The starting design is a 92-residue helical minibinder against the Ans operon repressor protein from Lysinibacillus. Its first and third helices lie against the target's C-terminal helices, making mostly hydrophobic contacts, with salt bridges at one edge. All structures and binding effects here are computed, not measured.

Target: MDILAQRLKKVRENIKKSKPEYTQSFVAKEIGVARTTYTAYENGTKMPPIDTLSNIAKLFDVSIDYLLGRTEKQNLTPQEEDADFQAFANNPELQKFYKELPYSKEEAVQRLRDIWEILKHEN

Starting design: SNDDNLTPEEKYEKRQRFLRGLRFILRYTVTFLIADAEEAGEYEKAAQLREQLANMEKYISLAMAAGKDEKKAKIPINKLRDAIEKALEIVQ

## Trial 1

Q: Binder R17 grazes target A87, and G21 sits loosely by target D84, A87, F88 and L94. Where do R17H and G21A stand relative to the start?

A: Ahead in predicted binding, so this becomes the baseline. H17 hydrogen-bonds to target N91, and A21 packs against target A87, F88 and N91. Alanine probably fills a gap and steadies the helix, though either substitution could be responsible.

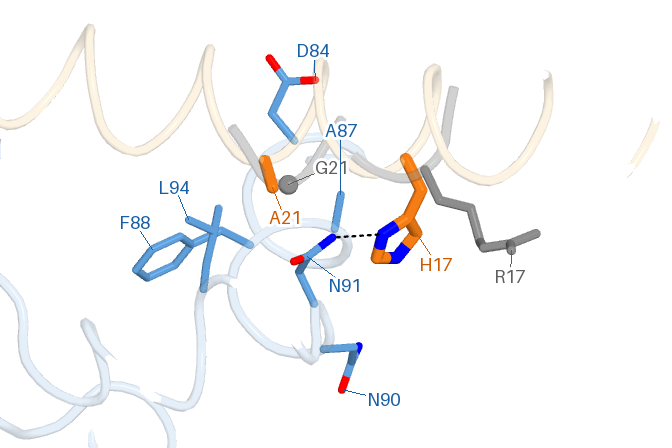
G21A and R17H near target A87, F88 and N91, with old side chains gray, new ones orange and target residues blue. The close-ups each come from a single predicted structure, whose polar contacts are dashed; some don't hold up in repeat predictions, and the text doesn't count them.

## Trial 2

Q: H17 contacts target A87 and N91, F18 target L94, I118 and L119, and L33 target A108 and L112; Q92 brushes target R113. What's the verdict on H17K, F18Y, L33R and Q92E?

A: Unfavorable, with much weaker predicted binding. No reliable pose emerges. Bringing a hydroxyl and a charge into hydrophobic patches may be the problem.

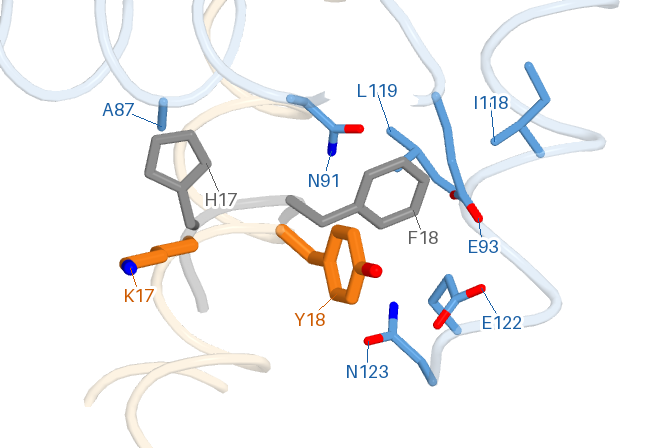
F18Y and H17K near target N91, I118 and L119.

## Trial 3

Q: R20 rests on target D84, and I25 on target F88 and I115. Do R20Y and I25W make the binder hold on more or less avidly?

A: Less avidly, as modelled. Y20 moves to target A87, while W25 adds target R111 and L112. Tryptophan may crowd this site, and tyrosine gives up a positive charge beside an aspartate.

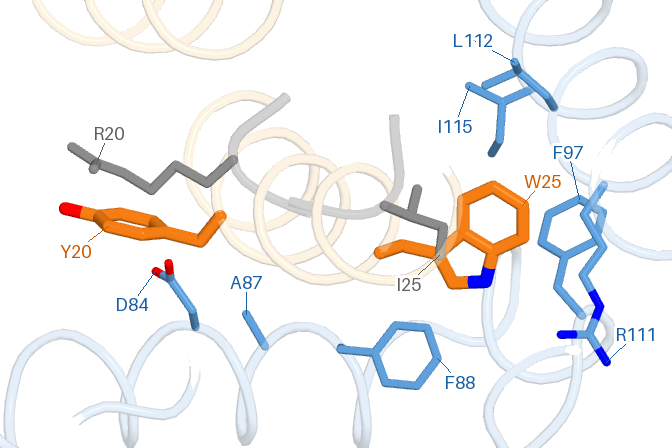
I25W and R20Y near target D84, F88 and I115.

## Trial 4

Q: L26 touches target I115, and L33 target A108 and L112. Do L26F and L33T improve binding?

A: No, predicted binding is far worse, and the binder cannot be placed confidently. Phenylalanine might be too bulky, or threonine too short and polar.

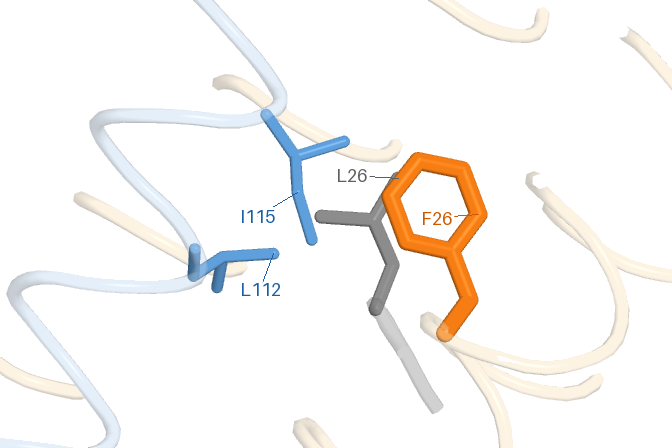
L26F beside target L112 and I115.

## Trial 5

Q: F24 lies against target L68, D84, F85 and F88, while A35 has no lasting contact. Would the binder do better or worse after F24R and A35K?

A: Better, by prediction, and both join the baseline. R24 forms a salt bridge with target E81 and a hydrogen bond to the backbone of target Y98. K35 stays clear of the target, so arginine's fit to this acidic area is the likelier explanation.

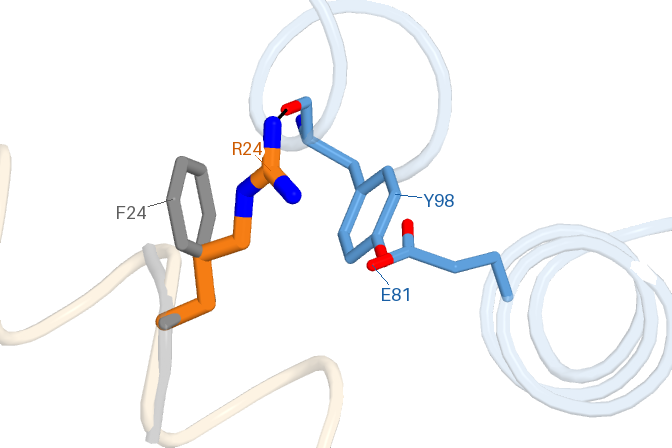
F24R with target E81 and Y98, the old binder overlaid on the new pose.

## Trial 6

Q: F32 covers the target's P102, Y103 and S104 loop, and binder A87 just reaches target L112. Where do F32S and A87L stand against the baseline?

A: Far behind in predicted binding. L87 settles against target L112, but S32 only skims target P102. Losing the ring's broad surface probably outweighs the added packing.

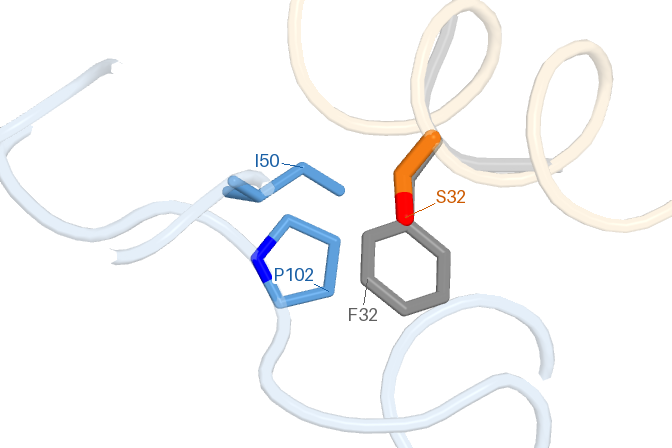
F32S near target I50 and P102, with the old binder overlaid.

## Trial 7

Q: H17 now contacts target A83 and D84, A21 target D84, F88 and Y98, and F32 the same loop; E85 grazes target W116. What's the verdict on H17W, A21M, F32Y and E85V?

A: Weaker binding is expected. V85 packs against target W116, but W17 lacks histidine's hydrogen bond, M21 keeps only target F88 and Y32 loses target Y103. The salt bridge from R20 to target D84 also goes, perhaps disturbed by bulkier neighbors.

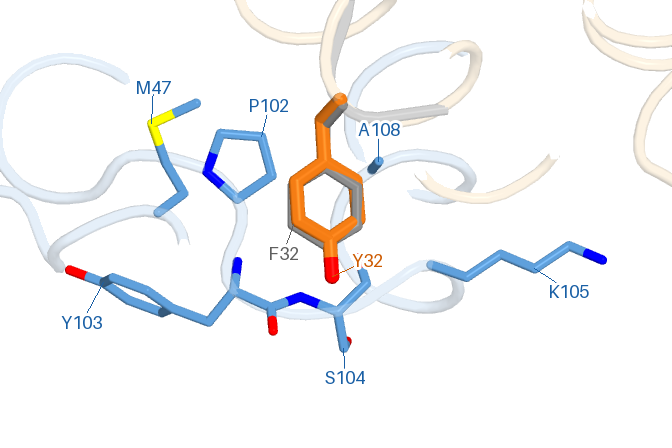
F32Y near target P102, Y103 and S104, with the old binder overlaid.

## Trial 8

Q: E85 lightly touches target W116, as Q92 does target V109 and R113. Is binding more or less avid with E85Y and Q92T?

A: About equally avid in the prediction, and neither is kept. Y85 rests on target W116, while T92 remains marginal. Both positions seem peripheral.

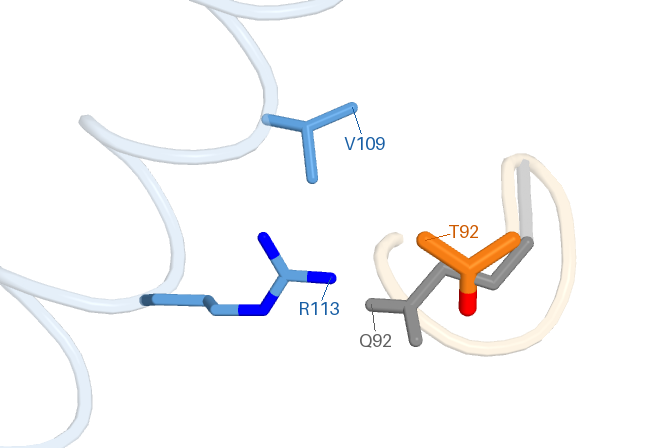
Q92T near target V109 and R113, with the old binder overlaid.

## Trial 9

Q: Y28 leans on target L101, and A54 is off the interface. Do Y28R and A54R improve binding?

A: No, the computed effect is roughly neutral, and the baseline stays. R28 keeps target L101 and hydrogen-bonds to the backbone of target Y98; R54 makes no steady contact. Position 28 apparently does not need a ring.

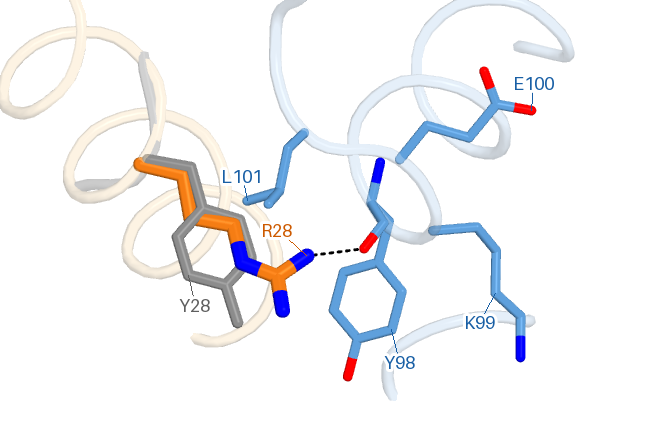
Y28R near target Y98 and L101, with the old binder overlaid.

## Trial 10

Q: F18 touches target F88 and L119, and D36 target K105. Would binding be better or worse after F18L and D36K?

A: Worse, according to the prediction. L18 loses target L119, and K36 leaves target K105. Leucine may lack the reach, and the two lysines may repel.

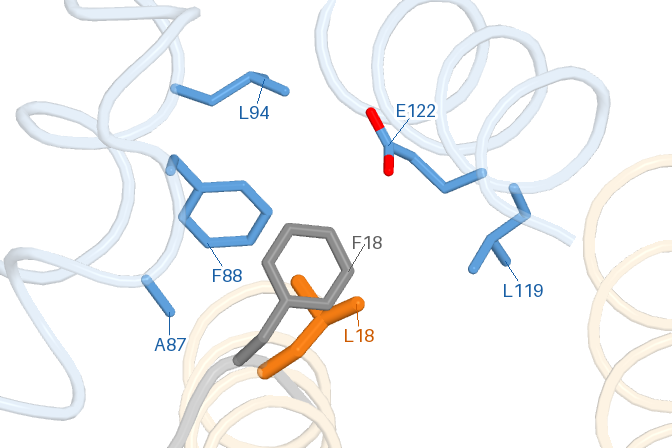
F18L near target F88, L94 and L119.

## Trial 11

Q: R24 holds target E81 and Y98, and Y28 target L101. R81 hydrogen-bonds with target W116 and lies along target L119 and K120, while I84 meets target L112 and W116. Where do R24F, Y28R, R81A and I84V stand?

A: Far behind the baseline in modelled binding, with a shifted pose. F24 gives up the salt bridge and A81 loses target W116, while R28 and V84 keep their partners. Since Y28R was tolerated earlier, the lost arginines are stronger suspects.

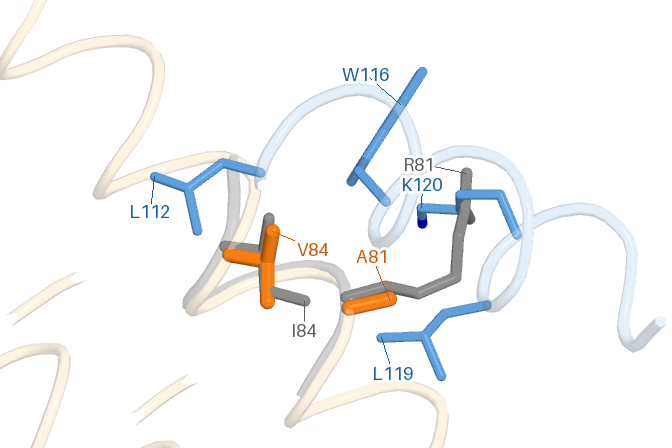
R81A and I84V near target L112, W116 and L119, with the old binder overlaid.

## Trial 12

Q: R20 pairs with target D84, D36 touches target K105, R81 grips target W116, and E57 has no steady partner. What's the verdict on R20Q, D36E, E57R and R81H?

A: Unfavorable: predicted binding weakens and the pose moves. H81 still hydrogen-bonds to target W116, but Q20 and E36 make only glancing contact, and R57 none that lasts. The missing salt bridge at position 20 is a plausible cause.

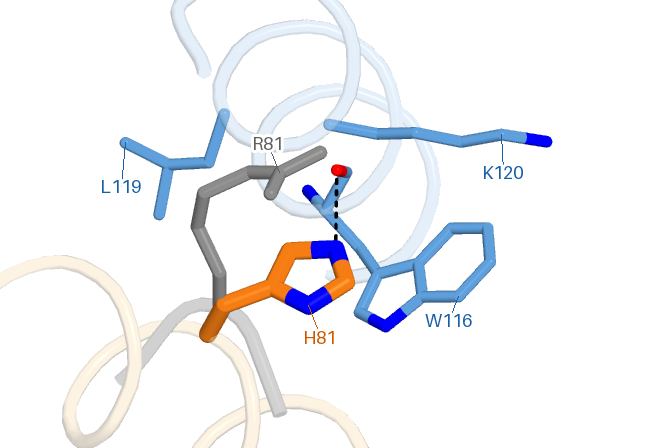
R81H beside target W116, L119 and K120.

## Trial 13

Q: E13 is away from the target, Y28 touches target L101, D36 target K105, and L88 target L112 and R113. Do E13L, Y28D, D36Y and L88I give more or less avid binding?

A: More avid, as computed, and all four enter the baseline. D28 keeps target L101 and adds a salt bridge to target R70. Y36 and I88 retain their partners, and L13 has none. The new charge pair may explain the gain, but it is not tested alone.

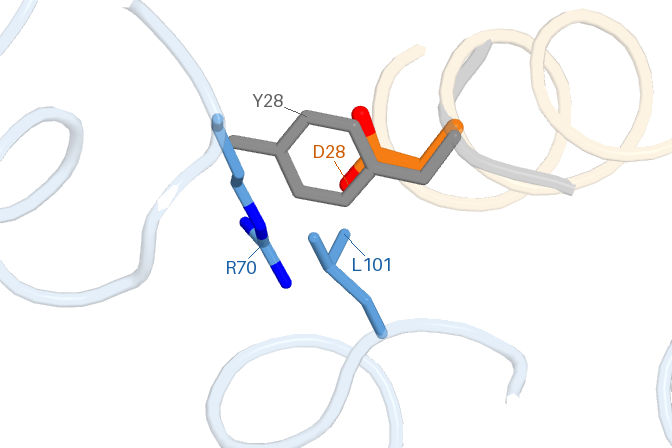
Y28D with target R70 and L101, with the old binder overlaid.

## Trial 14

Q: R20 pairs with target D84, F32 spans the target loop and A108, E85 brushes target W116, and Q92 hydrogen-bonds to target R113. Do R20S, F32A, E85Q and Q92F improve binding?

A: No, they make predicted binding much worse. S20 loses contact, A32 keeps only target P102, and Q85 and F92 hardly engage. Shortening the side chains at 20 and 32 probably does most of the damage.

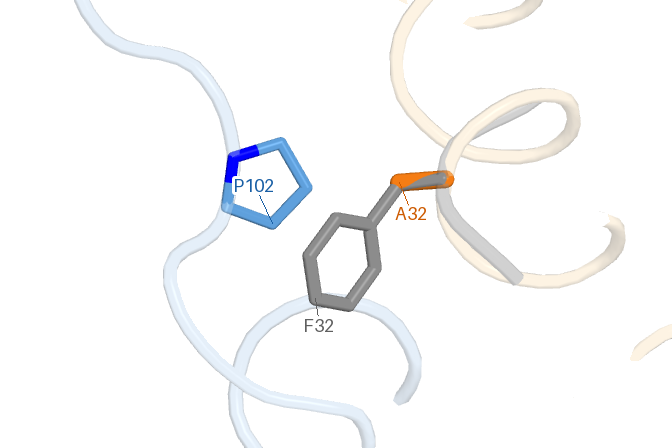
F32A beside target P102, with the old binder overlaid.

## Trial 15

Q: F18 now nestles among target L94, I118, L119 and E122, and D28 pairs with target R70. Would binding be better or worse after F18D and D28S?

A: Far worse, in the model. D18 gives up the packing and sits near the like charge of target E122, while S28 loses the salt bridge. Both could contribute.

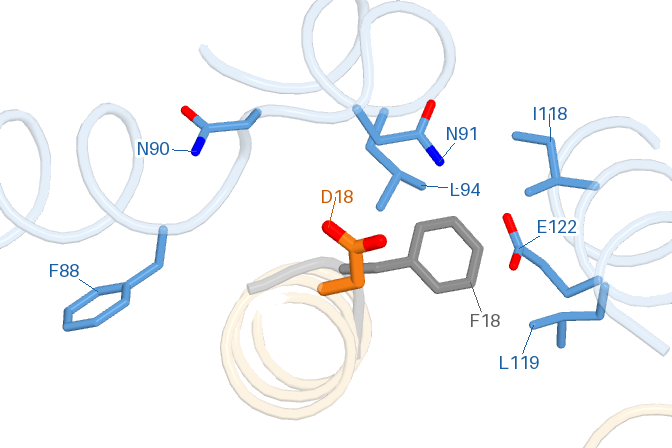
F18D near target L94, I118, L119 and E122.

## Trial 16

Q: L33 touches target K105 and A108, and I88 target L112 and R113. Where do L33A and I88K stand relative to the baseline?

A: Behind in predicted binding, and the pose changes. A33 no longer reaches the target, while K88 keeps its partners but brings positive charge close to target R113. Lost packing and repulsion are both plausible costs.

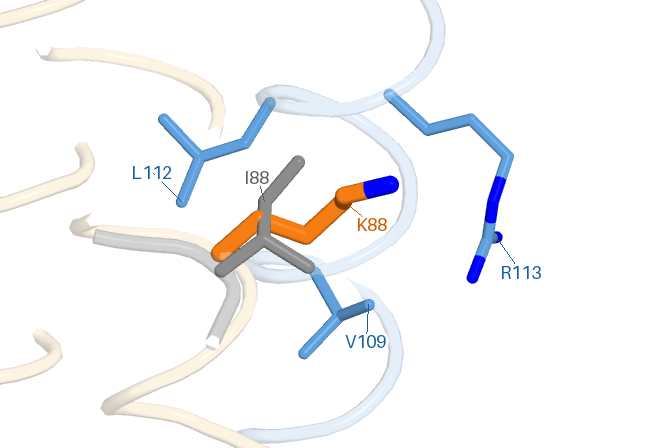
I88K near target L112 and R113, with the old binder overlaid.

## Trial 17

Q: R20 pairs with target D84, F32 covers the target loop, I77 touches target L119, and I88 target L112 and R113. What's the verdict on R20W, F32I, I77Q and I88Q?

A: Weaker modelled binding. W20 trades the salt bridge for a hydrogen bond, I32 retains only target P102, Q77 disengages, and Q88 swaps target R113 for W116. Several losses probably add up.

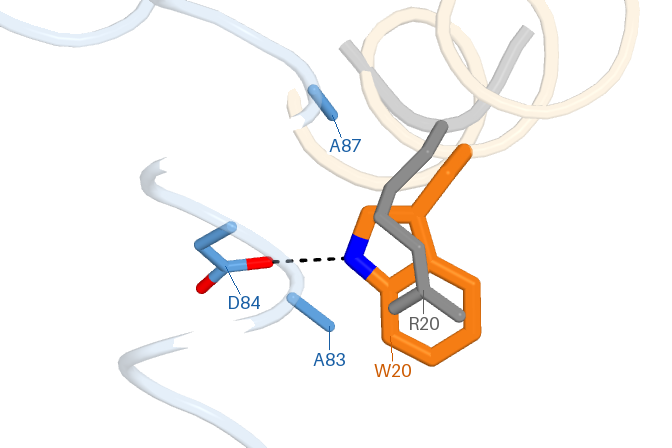
R20W near target A83, D84 and A87.

## Trial 18

Q: F32 contacts target P102, Y103, S104 and A108, and L33 target K105 and A108. Is binding more or less avid with F32M and L33Q?

A: Less avid, by prediction. M32 keeps just target P102, and Q33 just target A108. These flexible chains seem to cover the surface less well.

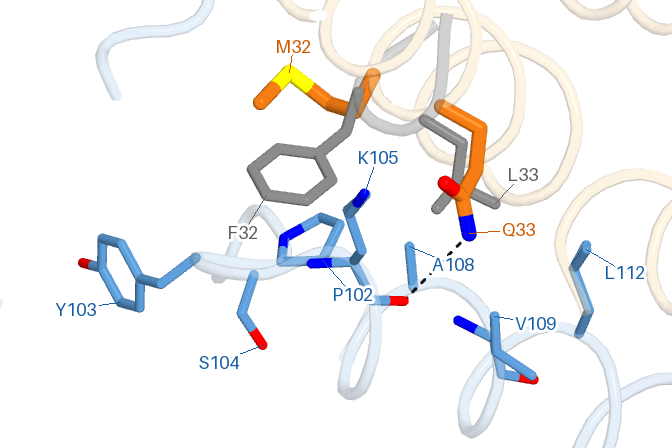
F32M and L33Q near target P102, K105 and A108.

## What this target wants

The best design comes from trial 13 and is predicted to bind far better than the start, with a confidently modelled interface. It carries E13L, R17H, G21A, F24R, Y28D, A35K, D36Y and L88I.

Final design: SNDDNLTPEEKYLKRQHFLRALRRILRDTVTFLIKYAEEAGEYEKAAQLREQLANMEKYISLAMAAGKDEKKAKIPINKLRDAIEKAIEIVQ

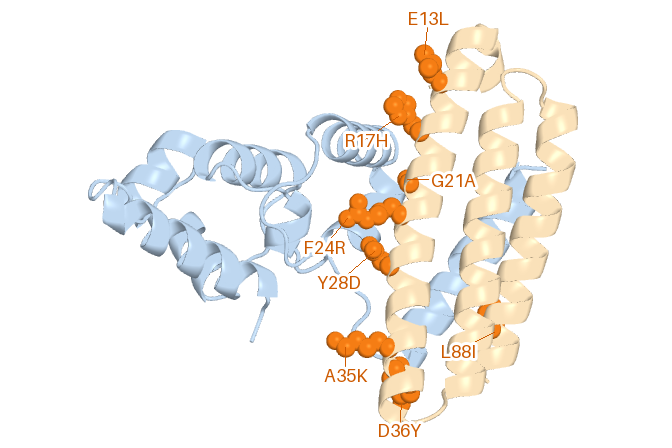
The final complex, with the target pale blue, the binder pale orange and side chains changed from the start as orange spheres.

The predictions favor a hydrophobic center. Binder F18, A21, L22, I25 and L26 cover the patch formed by target F88, L94, I115, I118 and L119, while F32 and L33 meet the target's P102 loop and A108. On the third helix, R81 hydrogen-bonds with target W116, and I84 and I88 pack against target L112.

At the edge, they favor matched charges. In the final model, R20 pairs with target D84, R24 with target D65 and D84, and D28 with target R70, although position 28 also tolerates tyrosine or arginine.

Every variant replacing F18, R20, F32 or L33 is predicted to bind worse. Substitutions always come in groups, so individual blame is uncertain. Still, the predictions argue against shrinking these side chains, putting polar groups on the hydrophobic patches, adding bulk at 21, 25 or 26, and placing like charges beside target K105, R113 or E122.